# Recognition of a DUF1934 protein by a helical minibinder

The target was a DUF1934 domain-containing protein from *Thomasclavelia*. Its binding site consisted of β-strands rich in aromatic and aliphatic side chains, together with loops bearing several charged residues.

Target sequence: MMEPIKVKYRSVFKYDSHQETIKFDTNGYLKNTSNGKTISFKGDKEIKIEIMLDKVILHNGKSVLHLVLNDEIVNEYETDYGVVLLKTKLISYQYENPLKLRYELYDGNNLISSVYLMVSYLQLEN

Starting binder sequence: MSSIRRKAIEIFLEIHQAENLGGSVSVSYEEVIELVEALKPEDEKLARFLYRFFERYFSEEEEQ

Here is the predicted structure of the unmutated complex.
């Protein structure tokens, strides 16, 4: 059952010589499952975050990143223009509200970005 | 990894995240095409992918 929520999204992408901050508030949905929870909302494309005990799956349309605690995952990051290989390493992870995670993005063995992501949500009461 | 390759992937990630989560980036069409041309001898497959991606992004931005 999907529950309506208000979502507060914040992320920081730290690159070699600069950083980018993305923040916004939006409406979305929460789905609780036996394995965890899923937060979804719509920016330009549908964004879905699958939240499990030791794993987060970030969906950006058909583009998917798997973040597994203390593991390195090579992702075939599919876009409408082809596939790029991005490796992820989930460094730290708080799966309770707010969701907080730090992960690293690699091209091969070369670090491209260190990312902090925070997602907080409030269920809308009825 | 070359500095050209790193910068091209960083710009791809910045644009991709901005498109999907909202926002804009400060990079120009000229900068990204120059990077793609410089990348071709190092990794033609990645350069072709990035060319298509950047061309679409900047074409849509001009239509607004």
């Amino acid at each position: 059952m999907m529950e309506p929520i208000k979502v507060k999204y914040r992320s920081v992408f730290k690159y070699d010589s600069h950083q980018e901050t993305i923040k916004f508030d939006t409406n979305g949905y929460l789905k609780n499952t036996s394995n965890g929870k899923t937060i979804s909302f719509k920016g330009d494309k549908e964004i879905k975050i699958e939240i499990m005990l030791d794993k987060v799956i970030l969906h950006n349309g058909k583009s998917v990143l798997h973040l597994v605690l203390n593991d390195e995952i090579v992702n075939e990051y599919e876009t409408d223009y082809g596939v790029v290989l991005l490796k992820t390493k989930l460094i730290s992870y708080q799966y309770e509200n707010p969701l907080k995670l730090r992960y690293e993005l690699y091209d091969g063995n070369n670090l491209i970005s260190s990312v902090y992501l925070m997602v907080s949500y409030l269920q809308l009461e009825n | 990894m070359s500095s050209i390759r790193r910068k091209a992937i960083e710009i791809f990630l910045e644009i991709h995240q901005a498109e999907n989560l909202g926002g804009s980036v400060s990079v120009s069409y000229e900068e990204v095409i120059e990077l793609v041309e410089a990348l071709k001898p190092e990794d033609e497959k990645l350069a072709r992918f990035l060319y298509r991606f950047f061309e679409r992004y900047f074409s849509e931005e001009e239509e607004q």

The 64-residue binder met this site mainly through helix 1, while helix 3 lay against the target segment from T79 to V84. All structures were computed, and every verdict on binding expresses the predicted quality of the interface, untested by experiment.

Each mutant was made from, and compared with, the best design so far, called the reference. Edits were carried forward only when the mutant ranked higher. Edited positions always belong to the binder.

## 1. F12→Y + E19→A

In helix 1, F12 rested on target T79 and V84, while E19 only grazed target D44. Predicted binding was weaker. The mutant could not be placed on the target with confidence, and this pair alone did not reveal which edit was responsible.

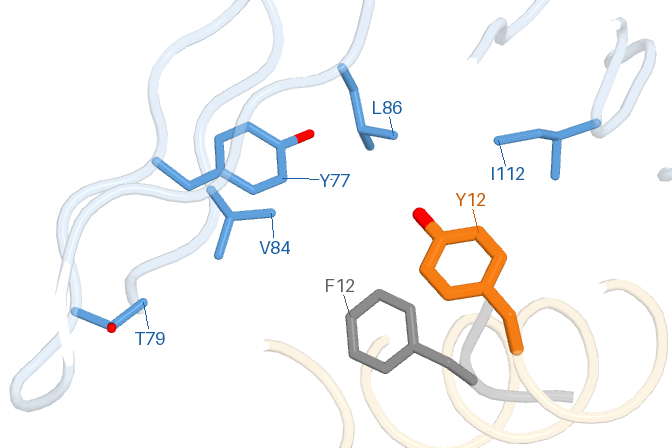
F12→Y is shown with the old side chain in gray, the new one in orange, and target Y77, T79, V84, L86 and I112 in blue. Each close-up shows one of several predicted models, with close polar atoms joined by dashes; the text goes by what most predictions agree on, which may be fewer bonds.

## 2. R5→G

R5, early in helix 1, formed a salt bridge with target D107. The mutant ranked lower and gave no reliable bound structure. Glycine cannot pair with a carboxylate and tends to loosen helices, so either effect may have contributed.

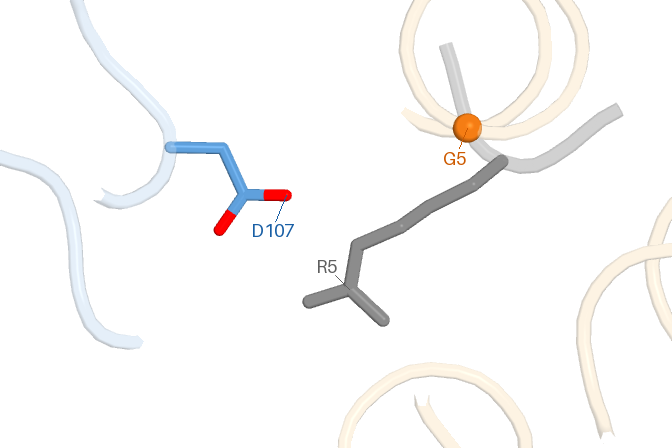
R5→G is shown beside target D107.

## 3. R5→Y + E10→Q

R5 paired with target D107, and E10 lay against target Y15. By the model, the double mutant was less likely to bind. Its placement was uncertain, but tyrosine lacks the charge needed for the salt bridge, which offers a plausible explanation. The share of E10→Q was not isolated.

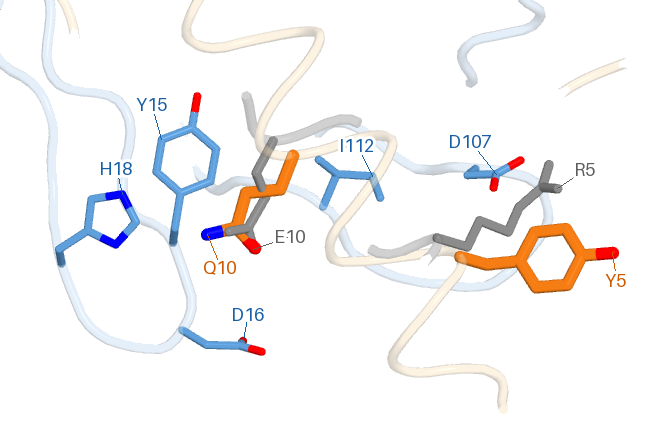
R5→Y and E10→Q appear with target Y15, D16, H18, D107 and I112.

## 4. L21→F

L21 of helix 1 sat among target Y9, I22, F24 and I47. The edit was predicted to be harmless but brought no gain, so leucine stayed. Phenylalanine met the same residues, suggesting that this hydrophobic patch had room for either a branched chain or a ring.

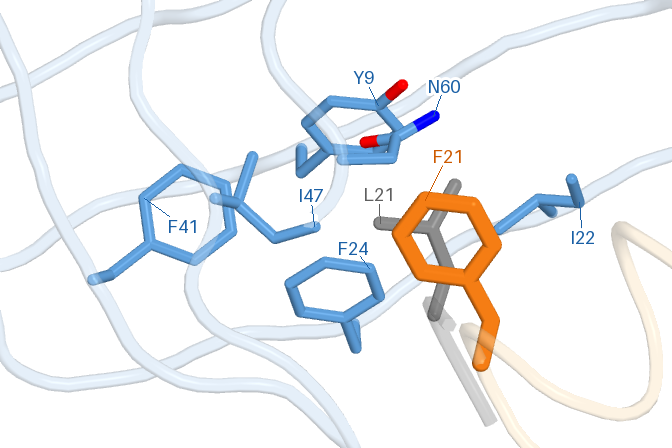
L21→F is drawn among target Y9, I22, F24, F41 and I47.

## 5. F12→Y

This single edit added a hydroxyl to the ring that touched target T79 and V84. It was predicted to be harmful, and no trustworthy complex emerged. The hydroxyl may have crowded the interface or been buried without a hydrogen-bond partner. This edit could by itself account for the loss in mutant 1.

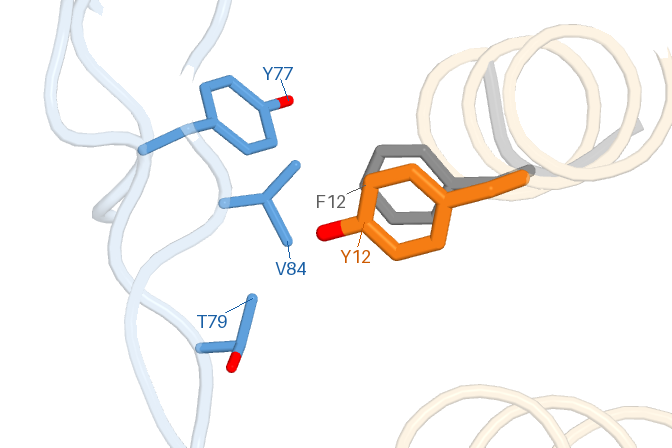
F12→Y is shown with target Y77, T79 and V84.

## 6. L13→S

L13, in the middle of helix 1, made only glancing contact with target Y15, L86, L105 and I112. Predicted binding weakened, and the binder's position became uncertain. Light as those contacts were, a small polar serine probably covered this nonpolar surface less well, and it may also have destabilized the helix.

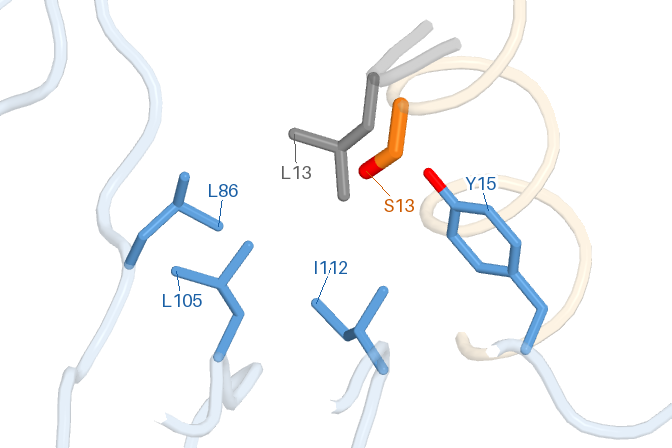
L13→S appears amid target Y15, L86, L105 and I112.

## 7. F49→I

F49 of helix 3 spread across target T79, Y81, G82 and V84. Predicted binding was far stronger, and the mutant became the reference.

I49 kept the contacts with target Y81 and G82, while binder L46 now reached target V84. Binder E14 lost its packing against target E20, and binder R56 its hydrogen bond to target Y81. The smaller, branched side chain may have let helix 3 settle more comfortably, with better fit outweighing the lost contacts.

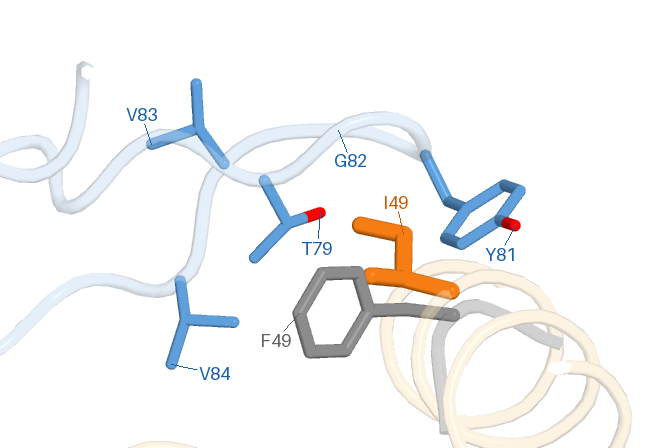
F49→I is shown against target T79, Y81, G82, V83 and V84.

## 8. E19→I + I49→A

E19 skimmed target D44 and K45, and I49 leaned on target Y81 and G82. The mutant ranked far lower. I19 remained as peripheral as the glutamate had been, whereas A49 scarcely reached target Y81, G82 and V83. Too little bulk at position 49 was the likelier cause, although the edits were not separated. The return of the hydrogen bond from binder R56 to target Y81 did not compensate.

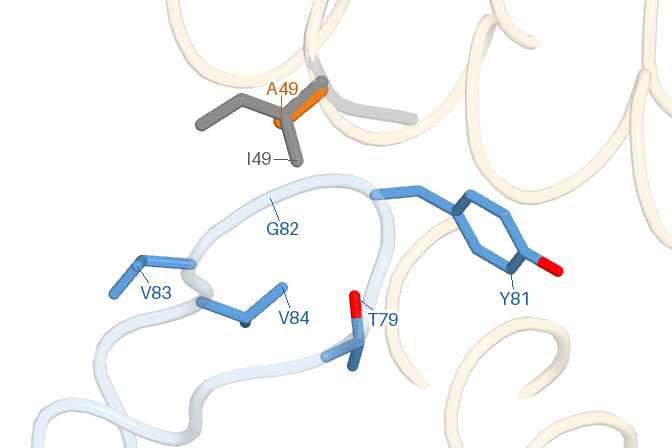
I49→A is drawn with target T79, Y81, G82, V83 and V84.

## 9. R6→E + L46→R

R6 of helix 1 donated a hydrogen bond to the backbone of target L111, and L46 of helix 3 covered target V84. The model judged this mutant far less likely to bind and found no dependable placement for it. Either edit could have been at fault: a glutamate side chain cannot donate that bond, and arginine brings charge to a nonpolar contact.

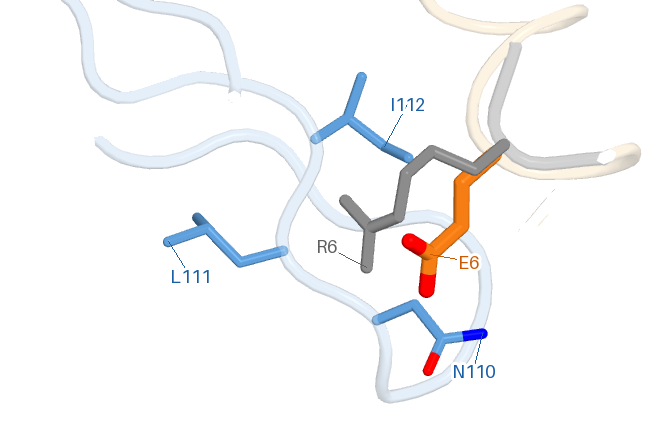
R6→E appears near target N110, L111 and I112.

## 10. E10→D

The edit shortened E10, which lay against target Y15, by one methylene group. Predicted binding was much weaker. D10 still touched Y15, and binder E14 gained packing against target H18, so the contacts did not explain the loss. Aspartate's poorer helix propensity, or a carboxylate held closer to the backbone, may have mattered.

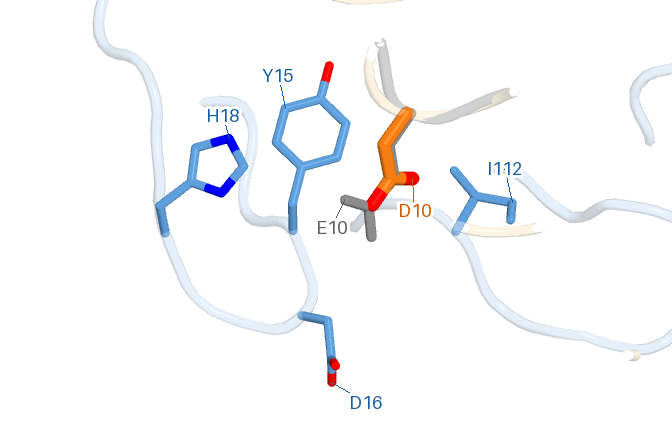
E10→D is shown with target Y15, D16, H18 and I112.

## 11. F12→L + I49→Q

In the reference, F12 contacted target Y77, T79 and V84, and I49 contacted target Y81 and G82. Together the edits were predicted to be very harmful.

L12 merely brushed target V84, while Q49 kept the partners of isoleucine. Binder L46 lost target V84, and binder H16 traded its hydrogen bond to target Y77 for one to the backbone of target N60. Loss of the broad ring and a polar amide at a packing position could both have contributed.

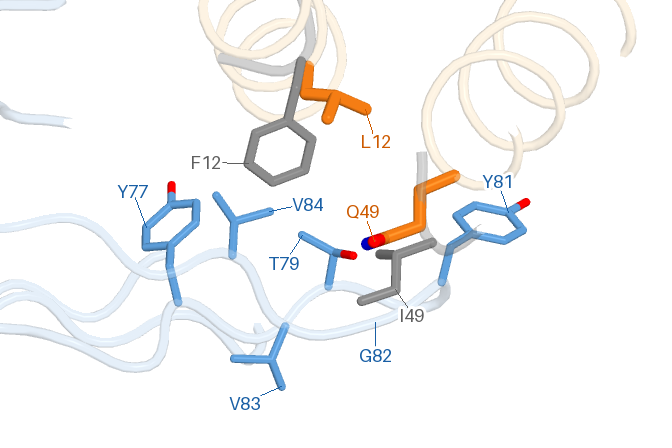
F12→L and I49→Q are drawn with target Y77, T79, Y81, G82 and V84.

## 12. E10→N + N20→H

E10 touched target Y15. N20, late in helix 1, rested on target N60 and made backbone-to-backbone hydrogen bonds with target D44 and K45. The mutant ranked lower.

These interactions all survived. H20 added contact with target K45 and a hydrogen bond to the backbone of target N60, and binder R6 gained a salt bridge to target D16. The contacts thus left the decline unexplained, though asparagine at position 10 may have shared aspartate's drawbacks, being short and poorly suited to helices.

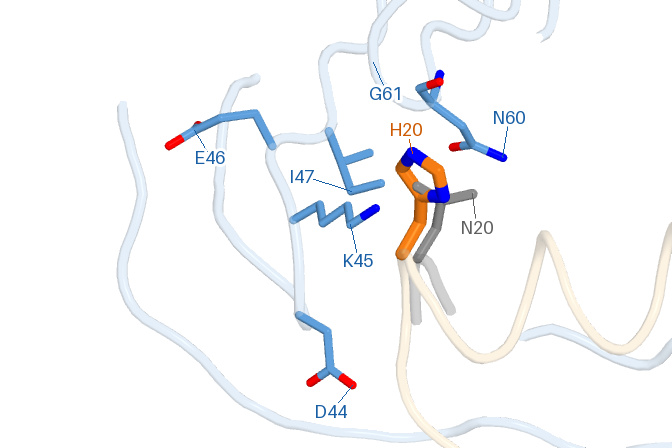
N20→H appears beside target D44, K45, I47, N60 and G61.

## 13. R5→E

This edit reversed the charge of R5, which lay against target D107 and formed a salt bridge with it. Binding was predicted to be weaker. E5 placed its carboxylate close to that of D107, and binder L46 lost target V84, although binder R6 gained a salt bridge to target D16. Along with the glycine and tyrosine mutants, this suggested that position 5 benefited from a positive charge.

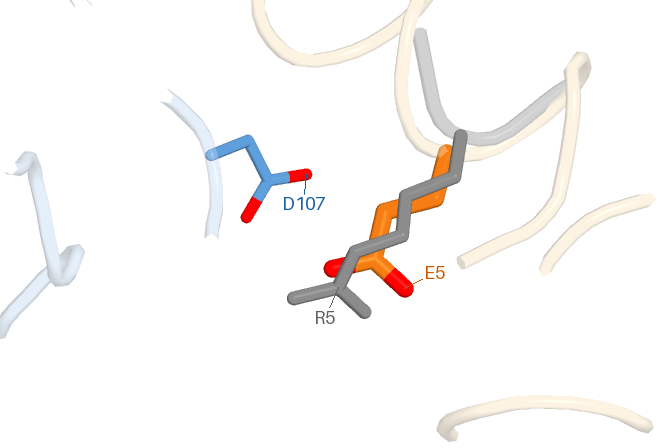
R5→E is drawn next to target D107.

## 14. Q17→N + F53→Y

Q17 of helix 1 touched target F13 and I22, and F53 of helix 3 touched target Y81. The mutant ranked higher and became the reference, adding both edits to F49→I.

N17 kept its neighbors and gained a hydrogen bond to target E20, while Y53 lay on target T79 instead of Y81. Binder I9 now reached target L86, and binder L13 met target Y77 and L86. The close approach of like charges between binder E14 and target E20 disappeared, as did the hydrogen bond from binder H16 to target Y77. Helix 1 seemed to sit more snugly, but neither edit could be credited alone.

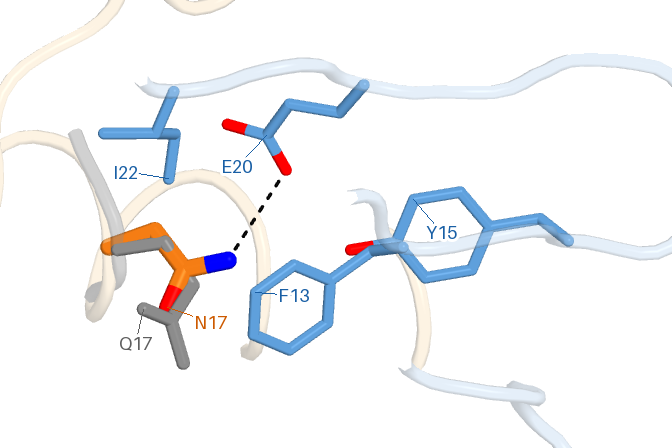
Q17→N is shown among target F13, Y15, E20 and I22.

## 15. R56→I

R56 of helix 3 lay against target Y81. By the model, the mutant was less likely to bind. I56 still touched Y81 and binder L21 picked up target F24, but binder E14 again approached the like charge of target E20. That repulsion may have contributed, or arginine's long side chain may have suited the tyrosine ring better.

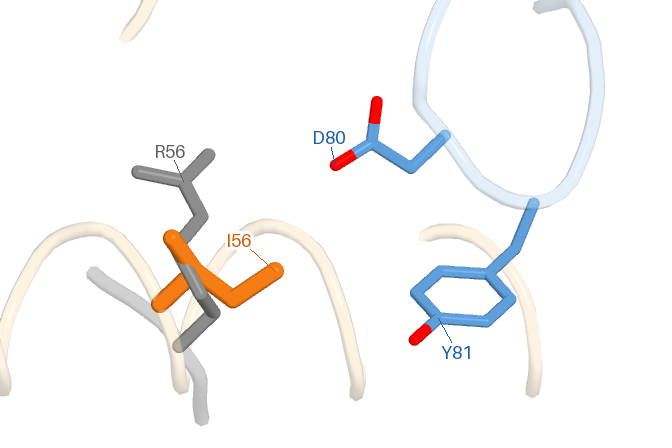
R56→I appears with target D80 and Y81.

## 16. I9→L + E10→Q

I9 of helix 1 contacted target L86, D107 and I112, while E10 touched target Y15 and hydrogen-bonded to the backbone of target D16. Predicted binding was about the same, and neither edit was kept.

L9 lost target L86. Q10 retained target Y15, touched target I112 and moved its hydrogen bond to that residue's backbone, while binder R6 formed a salt bridge with target D16. Unless the edits offset each other, length appeared to matter more than charge at position 10.

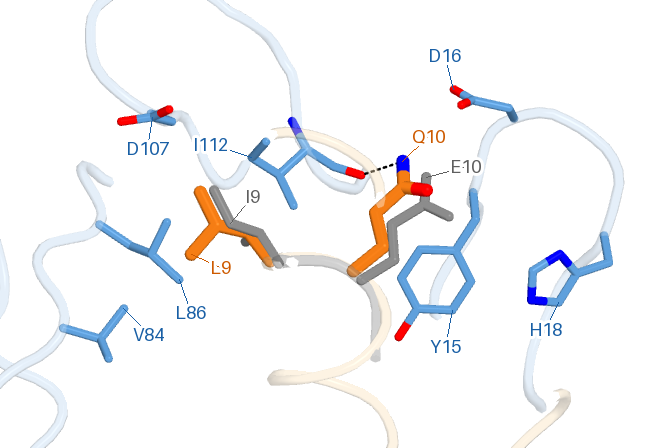
I9→L and E10→Q are shown with target Y15, D16, L86, D107 and I112.

## 17. R6→K

R6 touched target D16 and hydrogen-bonded to the backbone of target L111. The mutant ranked about level with the reference, which was retained. K6 preserved both interactions, adding a salt bridge to D16 and contact with target I112. Binder E10, however, lost its hydrogen bond to the D16 backbone and sat near that residue's negative charge, so gains and losses may have cancelled.

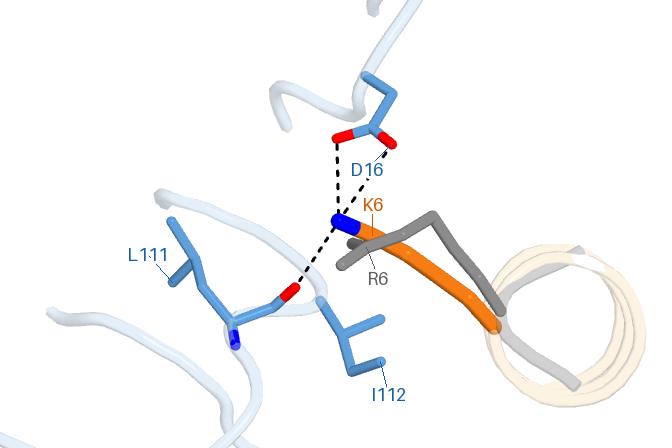
R6→K is drawn beside target D16, L111 and I112.

## The final design and the target's preferences

The best design was mutant 14, carrying Q17→N + F49→I + F53→Y. It ranked far higher than the starting binder, and its interface was predicted with confidence.

Final binder sequence: MSSIRRKAIEIFLEIHNAENLGGSVSVSYEEVIELVEALKPEDEKLARILYRYFERYFSEEEEQ

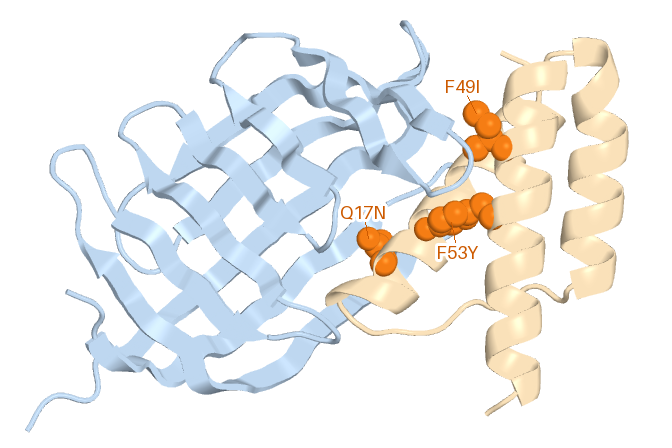
The whole final complex is shown with the target in pale blue, the binder in pale orange, and the side chains changed by Q17→N + F49→I + F53→Y as orange spheres.

On helix 1, the predictions favored a nonpolar face: phenylalanine at 12 against target Y77, T79 and V84, leucine at 13 over target L86 and L105, and leucine or phenylalanine at 21 by target I22 and I47. Around it, they favored arginine at 5 opposite target D107, arginine or lysine at 6 for the backbone of target L111, and glutamate, or perhaps glutamine, at 10 along target Y15.

On helix 3, the largest predicted gain came from isoleucine at 49 against target Y81 and G82, with binder L46 covering target V84. Arginine was preferred to isoleucine at 56, and tyrosine at 53 was favored jointly with asparagine at 17.

The predictions argued against tyrosine at 12, serine at 13, a shortened side chain at 10 and loss of the positive charge at 5. Alanine or glutamine at 49, leucine at 12, glutamate at 6 and arginine at 46 were also suspect, though tested only in pairs. Overall, fit and charge complementarity appeared to be better guides to predicted binding than added contacts.